# A nanobody against a Cellulomonas STAS domain-containing protein

Target sequence: MPRPRTPAPRPDQHLPAAPTTWSSSAGSVILRPGDRPRLEAAGEVDAALVDPAVIAAVAAASPLGADVDLSRVTFLDARGLRLVLTALDGPGDGGRVLGVVPPAVRTVADAVEVPLTTAAAPAER

Starting nanobody (VHH): QVQLVESGGGLVQAEGSLRLSCLVSGDGFSYLFMGWYRQAPGKQREFVARISILGNLYYADSVRGRFTISKDNSKKTLYLQMGSLQPEDTAVYYCRLVSRGDYWGQGTQVTVSS

The predicted pose of the binder on its target:
Amino acid sequence: MPRPRTPAPRPDQHLPAAPTTWSSSAGSVILRPGDRPRLEAAGEVDAALVDPAVIAAVAAASPLGADVDLSRVTFLDARGLRLVLTALDGPGDGGRVLGVVPPAVRTVADAVEVPLTTAAAPAER
Amino acid sequence: QVQLVESGGGLVQAEGSLRLSCLVSGDGFSYLFMGWYRQAPGKQREFVARISILGNLYYADSVRGRFTISKDNSKKTLYLQMGSLQPEDTAVYYCRLVSRGDYWGQGTQVTVSS
């Protein structure tokens, strides 16, 4: 007898869902699930931390995009940037960058012409 | 500064086709995503299609299979090829580019007659 496919009330309505964490000696990435998932990055976010499996896991967990908090990032390389862009990616408006984009992130993003900015930044005149 | 100029709208019979263009001018063919939205009279603006910086394409369910989004980086132009048009596709279509700012074009009218 197959189990019902109709979802029960989601656990996040009654209990917090568990985040997923990836860490290295120098940095971390935390994905917090929910209706709007949130990726929180800190320290050095690079190829030592971010392998293809991390990127795939974030893509699978955030098919409509995730919001991204980069405020504690001290270093970012091309692999880290790909993770950020993957997290933001989705239909409609996708995910948004929350809070401050640190100089370490902005420098790398500018160098490769990726225009990271906060979702709250309005279009200027 | 980034400016977006749409063109290619007009009046077309049901089952017809149109191609919309959005020319991006200024320093601004740098983006997180670009896309098309539409607004029918008396309705809220709705998502139609987008292309992300990673090259991923997304479509609203109502247009999937009939519309194709694409870009030409050398011409700094975003396109929307619209096929099998129906009266329900009648709307003002807006180009959107999200980069350091959130930019919208002026819109181009598409009218599909039955």

The site on this STAS domain-containing protein comprises a helical patch (Arg82, Leu85, Thr86), a loop from Asp89 to Gly94, and a second loop from Glu113 to Thr117 with nearby helical Asp110. The binder's CDR2 meets the helical patch and the first loop, which framework residues also touch, while CDR1 and CDR3 reach both loops. Numbering is sequential along each chain and follows no antibody scheme.

All structures and binding effects here are computed estimates that only experiments could confirm.

## The CDRs across the two target loops

Step 1 makes S30D in CDR1, where Ser30 hydrogen-bonds to the backbone of target Glu113. For this variant, predicted affinity declines sharply, and the starting sequence remains the working design. No reliable pose emerges. Repulsion from Glu113 is conceivable, but charge alone need not explain the loss.

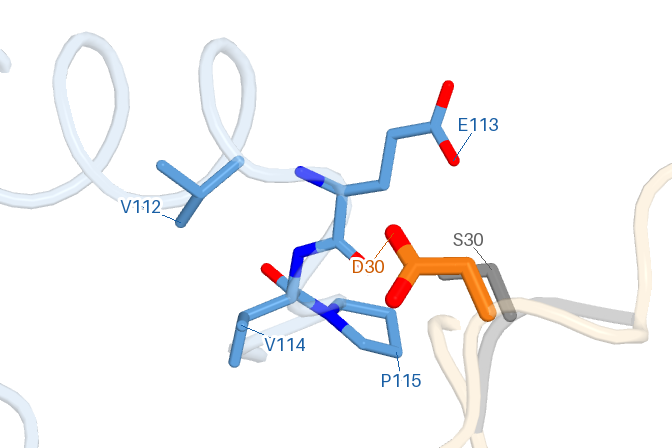
S30D overlaid on the earlier pose near target Glu113 and Pro115, with the old side chain gray, the new one orange and target residues blue. In every panel, a dashed line is a polar contact in that particular model; the text counts only contacts that most of the models share.

Step 2 is F33Q/Y58Q/R100P. Binder Phe33 rests against target Asp93, Tyr58 hydrogen-bonds to target Asp89, and Arg100 forms a salt bridge with target Asp110. Should these changes be made, recognition is expected to deteriorate severely. The binder cannot be placed with confidence, and losing either ring or the charge could be responsible.

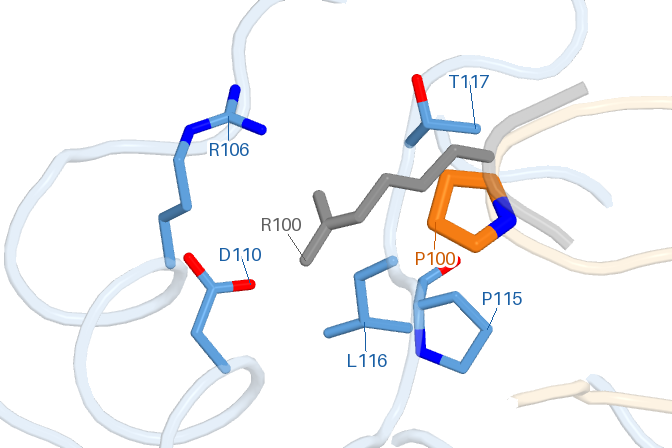
R100P overlaid on the earlier pose, near target Asp110 and Pro115.

Step 3, S30R/L32A/Y58M, replaces binder residues that touch target Glu113, Pro115 and Asp89 through Pro91, respectively. Against the working design, it is predicted to give a much poorer binder. The pose is uncertain; reduced packing on both loops is one possible cause.

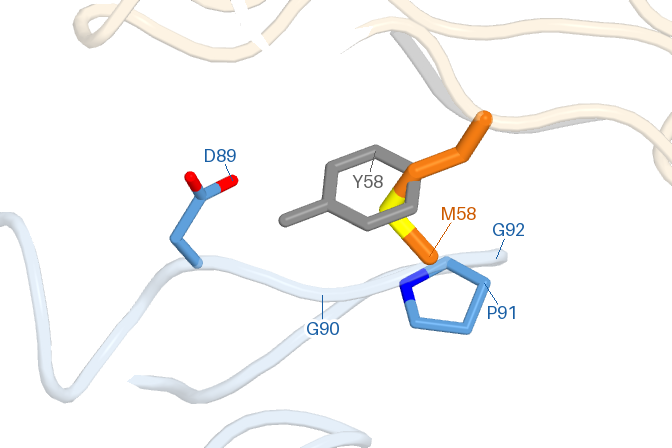
Y58M overlaid on the earlier pose, along target Asp89 to Gly92.

Step 4 is Y31L/I53M/G101L. Binder Tyr31 grazes target Pro115, Ile53 sits against target Leu85 and Val114, and Gly101 has no lasting contact. The variant is expected to bind far more weakly than the working design. No dependable pose results, though flexible methionine may suit that hydrophobic patch less than branched isoleucine.

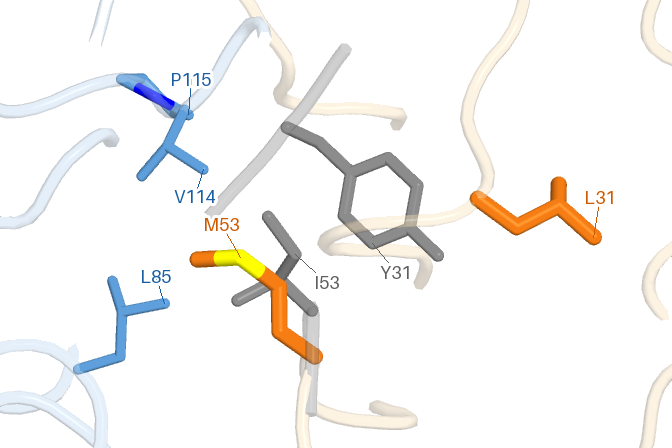
I53M and Y31L with target Leu85, Val114 and Pro115.

Step 5 is L32F/R50H/S52H. Binder Leu32 touches target Pro115, Arg50 hydrogen-bonds to the first loop's backbone, and Ser52 to target Asp89. With these changes in place, the binder is predicted to bind much worse. Its placement is unresolved. Histidine may be too short at position 50 or too bulky at 52.

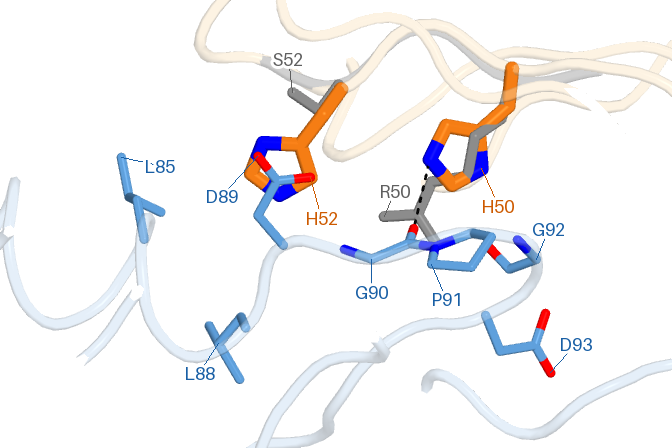
R50H and S52H beside target Asp89 to Asp93.

Step 6 is F33K/N56R/L57I. Binder Phe33 lies against target Asp93, Asn56 hydrogen-bonds to target Asp89, and Leu57 makes no steady contact. Computed affinity declines steeply, with no trustworthy pose. Adding positive charge near an acidic loop apparently cannot replace the existing fit.

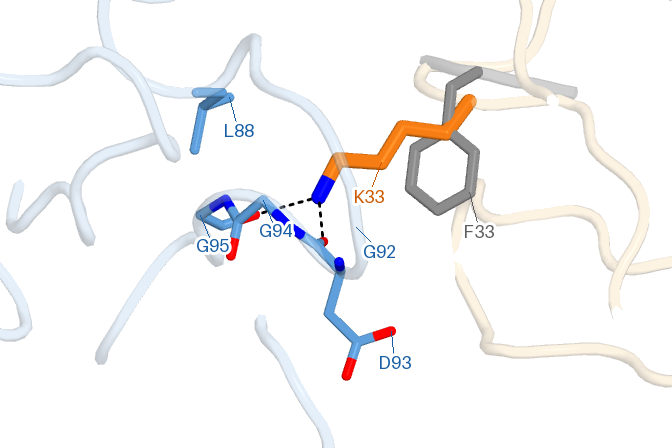
F33K near target Leu88 and Gly92 to Gly95.

## The CDR1 rim and the helical patch

Step 7 makes Y31N alone, at a binder residue that only brushes target Pro115. With this change, recognition is expected to deteriorate greatly. No clear pose remains, and so slight a contact does not explain the loss. The ring may instead support the shape of CDR1.

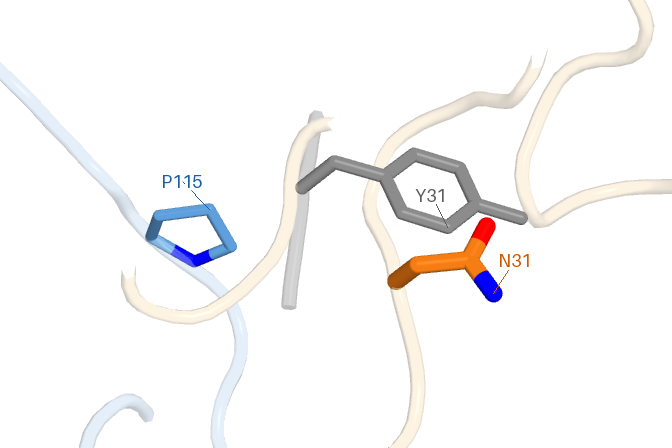
Y31N beside target Pro115.

Step 8 makes L54F in CDR2, where Leu54 lies against target Leu85 and Thr86. Against the working design, it is predicted to leave a far poorer binder. The pose is unreliable, but a large rigid ring plausibly fits this helix surface less well than leucine.

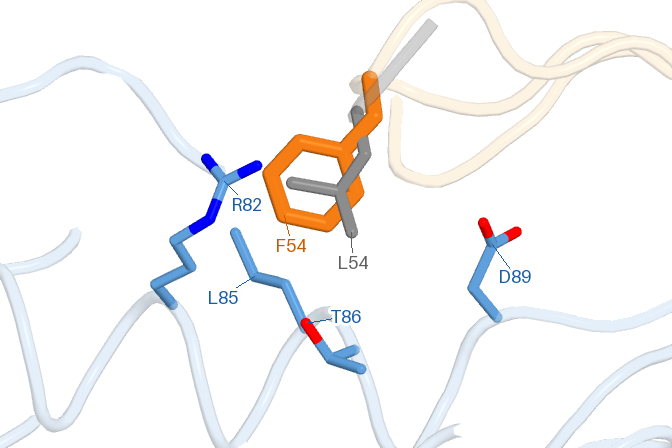
L54F with target Arg82, Leu85, Thr86 and Asp89.

Step 9 is Y31F/M34A/S52T. Binder Tyr31 skims target Pro115, Met34 has no steady contact, and Ser52 hydrogen-bonds to target Asp89. The variant is expected to bind more strongly, and it becomes the working design. Thr52 keeps the hydrogen bond and adds packing against Asp89, while Phe31 still only skims Pro115 and Ala34 stays out of contact. Threonine's extra methyl group is a plausible contributor, although no change is isolated.

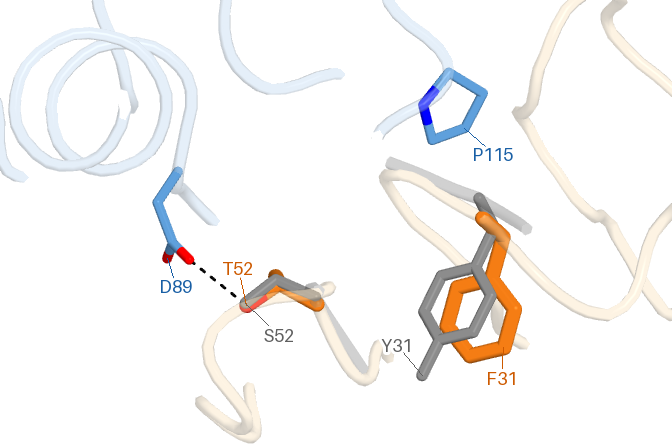
S52T and Y31F with target Asp89 and Pro115.

Step 10 is F33Y/T52S/L54F. Binder Phe33 now touches target Leu88 and Asp89, Thr52 engages Asp89, and Leu54 spans the helical patch and Asp89. With these changes, the binder is modelled to bind much worse. No firm pose emerges. L54F is already predicted to be damaging alone and may suffice here.

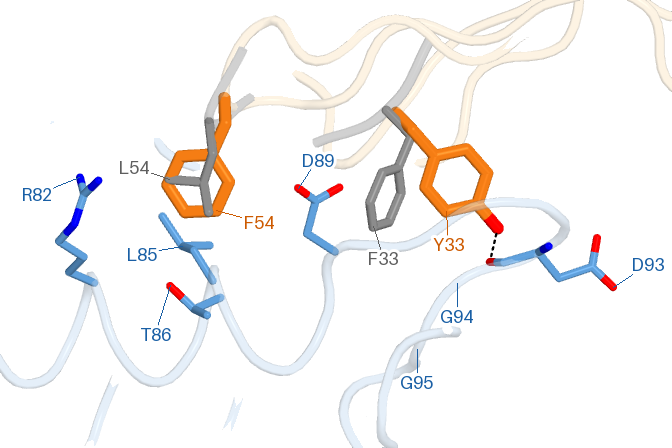
L54F and F33Y with target Leu85, Thr86, Asp89 and Asp93.

Step 11, S30E, again replaces the binder serine that hydrogen-bonds to the backbone of target Glu113. Predicted affinity holds steady, and the working design keeps Ser30. Glu30 loses that bond and sits near the like charge of Glu113, so neither effect readily explains the S30D result. Perhaps the longer side chain lets the carboxylate settle where aspartate's cannot.

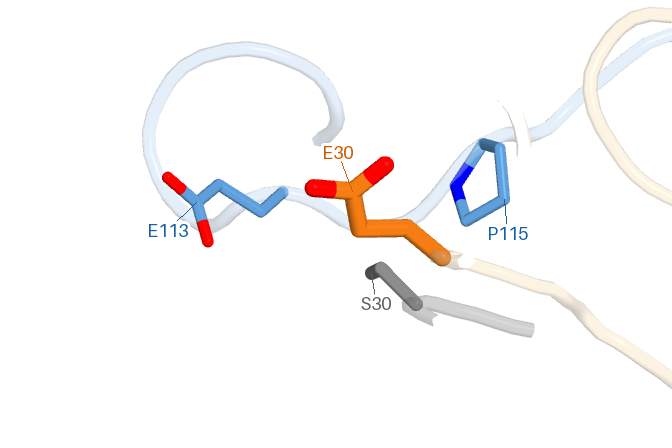
S30E near target Glu113 and Pro115.

## The surfaces around target Pro115 and Pro91

Step 12 is L32W/S99M/R100Y. All three binder residues touch target Pro115; Leu32 also meets target Leu116, and Arg100 pairs with target Asp110. Should these changes be made, modelled recognition will deteriorate drastically. The pose is undetermined, with crowding and the missing positive charge both possible causes.

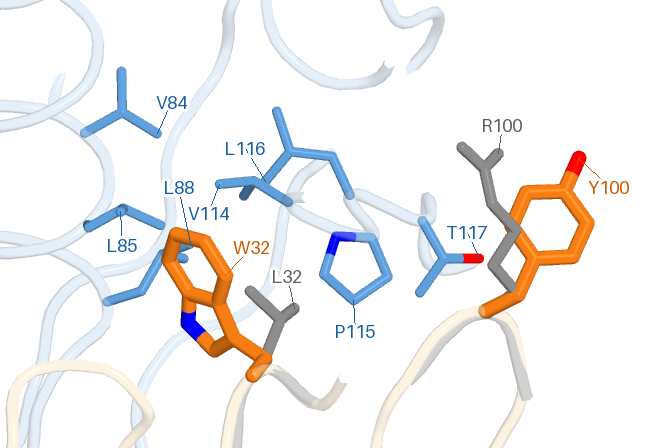
L32W and R100Y overlaid on the earlier pose, near target Leu88 and Val114 to Thr117.

Step 13 makes Y58V in CDR2, where Tyr58 hydrogen-bonds to target Asp89 and covers Asp89 through Pro91. Against the working design, it is predicted to give a much poorer binder. No convincing pose is found. Valine is short and has no side-chain donor, so it probably supplies neither interaction.

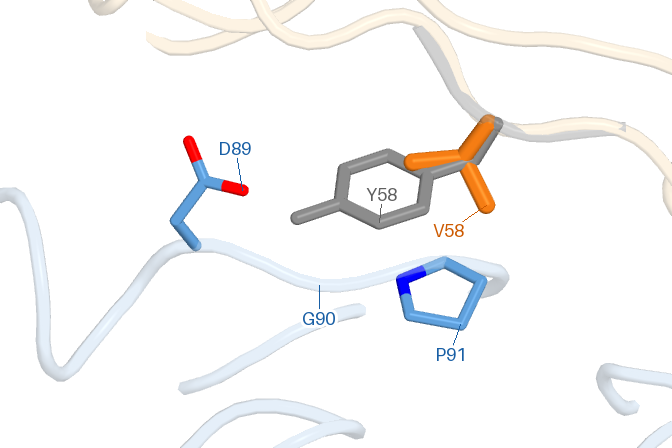
Y58V overlaid on the earlier pose, beside target Asp89, Gly90 and Pro91.

Step 14 is F31Y/F33G/L54F. Binder Phe31 grazes target Pro115, Phe33 meets target Leu88 and Asp89, and Leu54 covers the helical patch. The variant is predicted to show far weaker binding than the working design. Its placement is uncertain. L54F is again suspect, and glycine may also loosen CDR1.

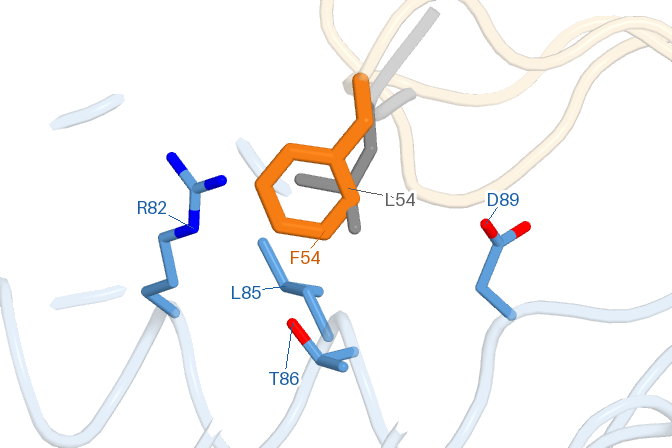
L54F beside target Arg82, Leu85, Thr86 and Asp89.

Step 15, F31S/S99P/R100S, changes binder residues around target Pro115, including the arginine paired with target Asp110. With these in place, the binder is expected to bind far worse. No secure pose results. The lost ring, the lost charge or proline's constraint on CDR3 could each matter.

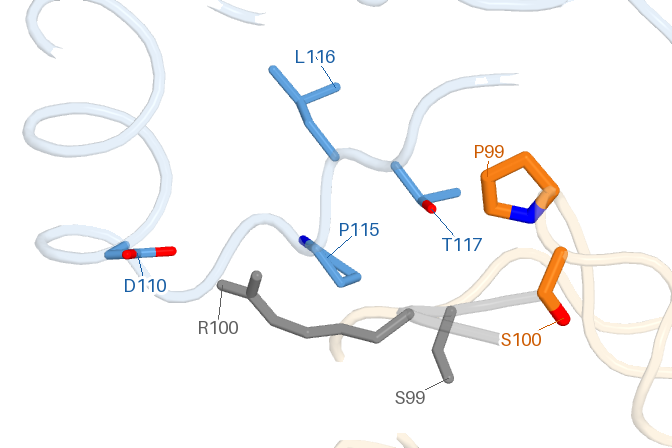
R100S and S99P overlaid on the earlier pose, near target Asp110 and Pro115.

Step 16, Y58R/S99N/R100E, replaces binder partners of target Asp89, Pro115 and Asp110, respectively. For this variant, predicted affinity falls sharply, and the pose is unresolved. Glu100 may repel Asp110, although losing the ring at binder position 58 could be just as costly.

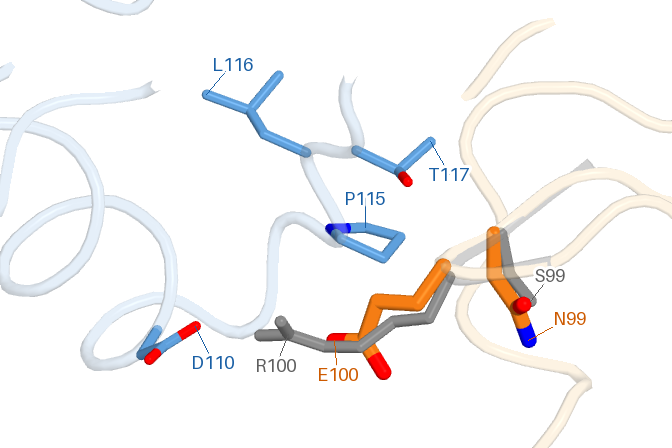
R100E and S99N overlaid on the earlier pose, near target Asp110 and Pro115.

Step 17 makes R100L alone. Binder Arg100 forms the salt bridge with target Asp110, leans on Pro115 and hydrogen-bonds through its backbone to Thr117. Should the change be made, recognition is predicted to deteriorate severely. Leu100 retains only the Pro115 contact, and the pose shifts. This suggests that arginine's polar contacts anchor CDR3 in a way that hydrophobic packing cannot.

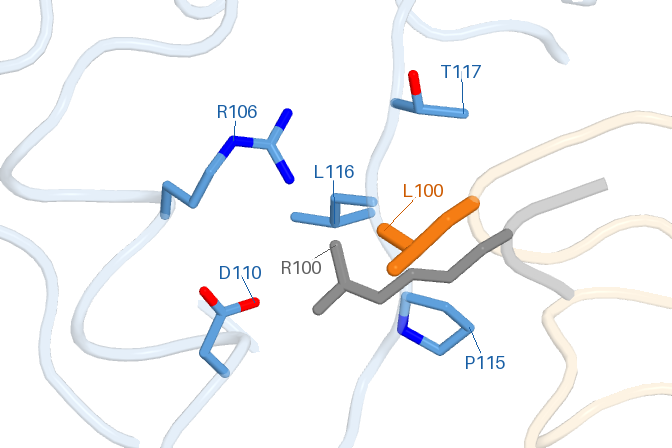
R100L with target Asp110, Pro115 and Thr117.

## CDR2 on the Asp89 loop

Step 18 makes R50K. Binder Arg50 hydrogen-bonds to the backbone of target Gly90 and Gly92 and rests against Asp93. Against the working design, R50K is predicted to give a better binder, and it is carried forward. Lys50 keeps those backbone bonds and lies against target Pro91, while binder Phe33 regains contact with Asp93. Glycines leave the backbone accessible, and the slimmer lysine may reach it with less crowding.

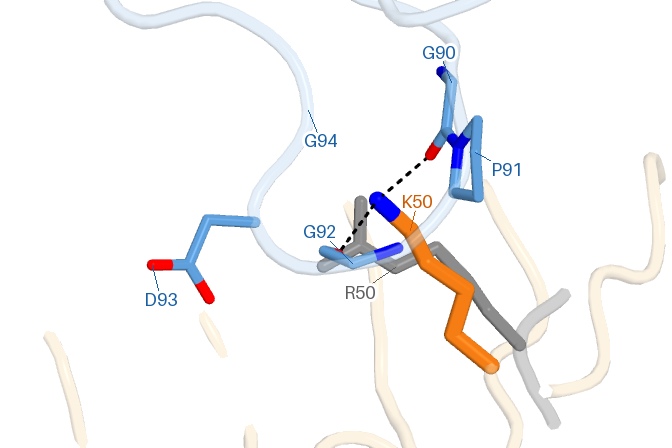
R50K along target Gly90 to Gly94.

Step 19 is F31Y/Y58H/V98L. Binder Phe31 and Val98 just brush target Pro115 and Thr117, respectively, while Tyr58 hydrogen-bonds to target Asp89 and covers Asp89 through Pro91. The variant is expected to show stronger binding, and it becomes the working design. His58 keeps the hydrogen bond and the packing against Gly90 and Pro91, so a smaller ring with a donor seems sufficient. Tyr31 and Leu98 remain marginal, and binder Ser30 loses its bond to target Glu113. These contacts do not explain the gain or single out any change.

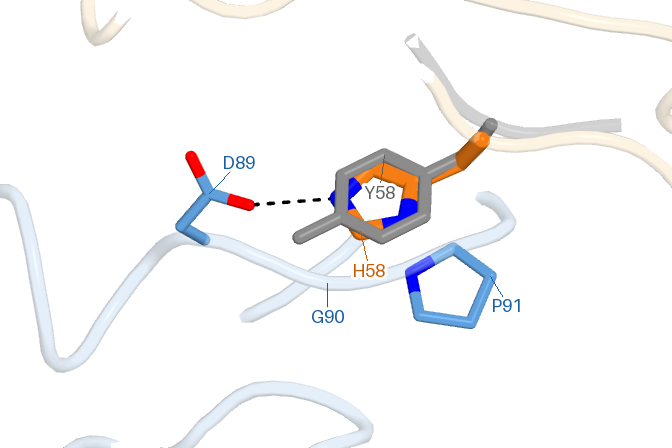
Y58H beside target Asp89, Gly90 and Pro91.

## The whole interface

The best design carries M34A/R50K/S52T/Y58H/V98L, with position 31 back at tyrosine. It has a confidently modelled interface and is predicted to bind far better than the start.

Final sequence: QVQLVESGGGLVQAEGSLRLSCLVSGDGFSYLFAGWYRQAPGKQREFVAKITILGNLHYADSVRGRFTISKDNSKKTLYLQMGSLQPEDTAVYYCRLLSRGDYWGQGTQVTVSS

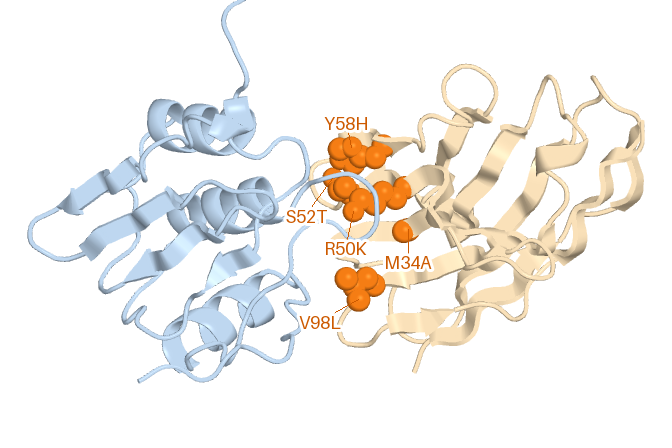
The final complex, with the target pale blue, the binder pale orange and side chains that differ from the start as orange spheres.

The predictions favor a binder that surrounds target Asp89 with hydrogen-bond donors: threonine at 52, asparagine at 56, and a histidine or tyrosine ring at 58 that also covers target Pro91. Lysine at 50 suits the backbone of the same loop. Binder Tyr37 and Arg96 hold target Asp93, and Phe47 covers target Pro91 and Gly92, though these binder positions are never varied.

On either side, the predictions favor aliphatic Ile53 and Leu54 against the helical patch, modestly sized Leu32 and Ser99 around target Pro115, and Arg100 paired with target Asp110. An aromatic residue at binder position 31 appears useful despite its slight contact. Support for the side chains at 32, 33, 52, 53, 56 and 99 is less direct, since they change only in combination.

The clearest changes to avoid, each predicted to be very costly alone, are aspartate at 30, asparagine at 31, phenylalanine at 54, valine at 58 and leucine at 100. Overall, the predictions favor small adjustments of shape that preserve the polar contacts to target Asp89, its loop and Asp110.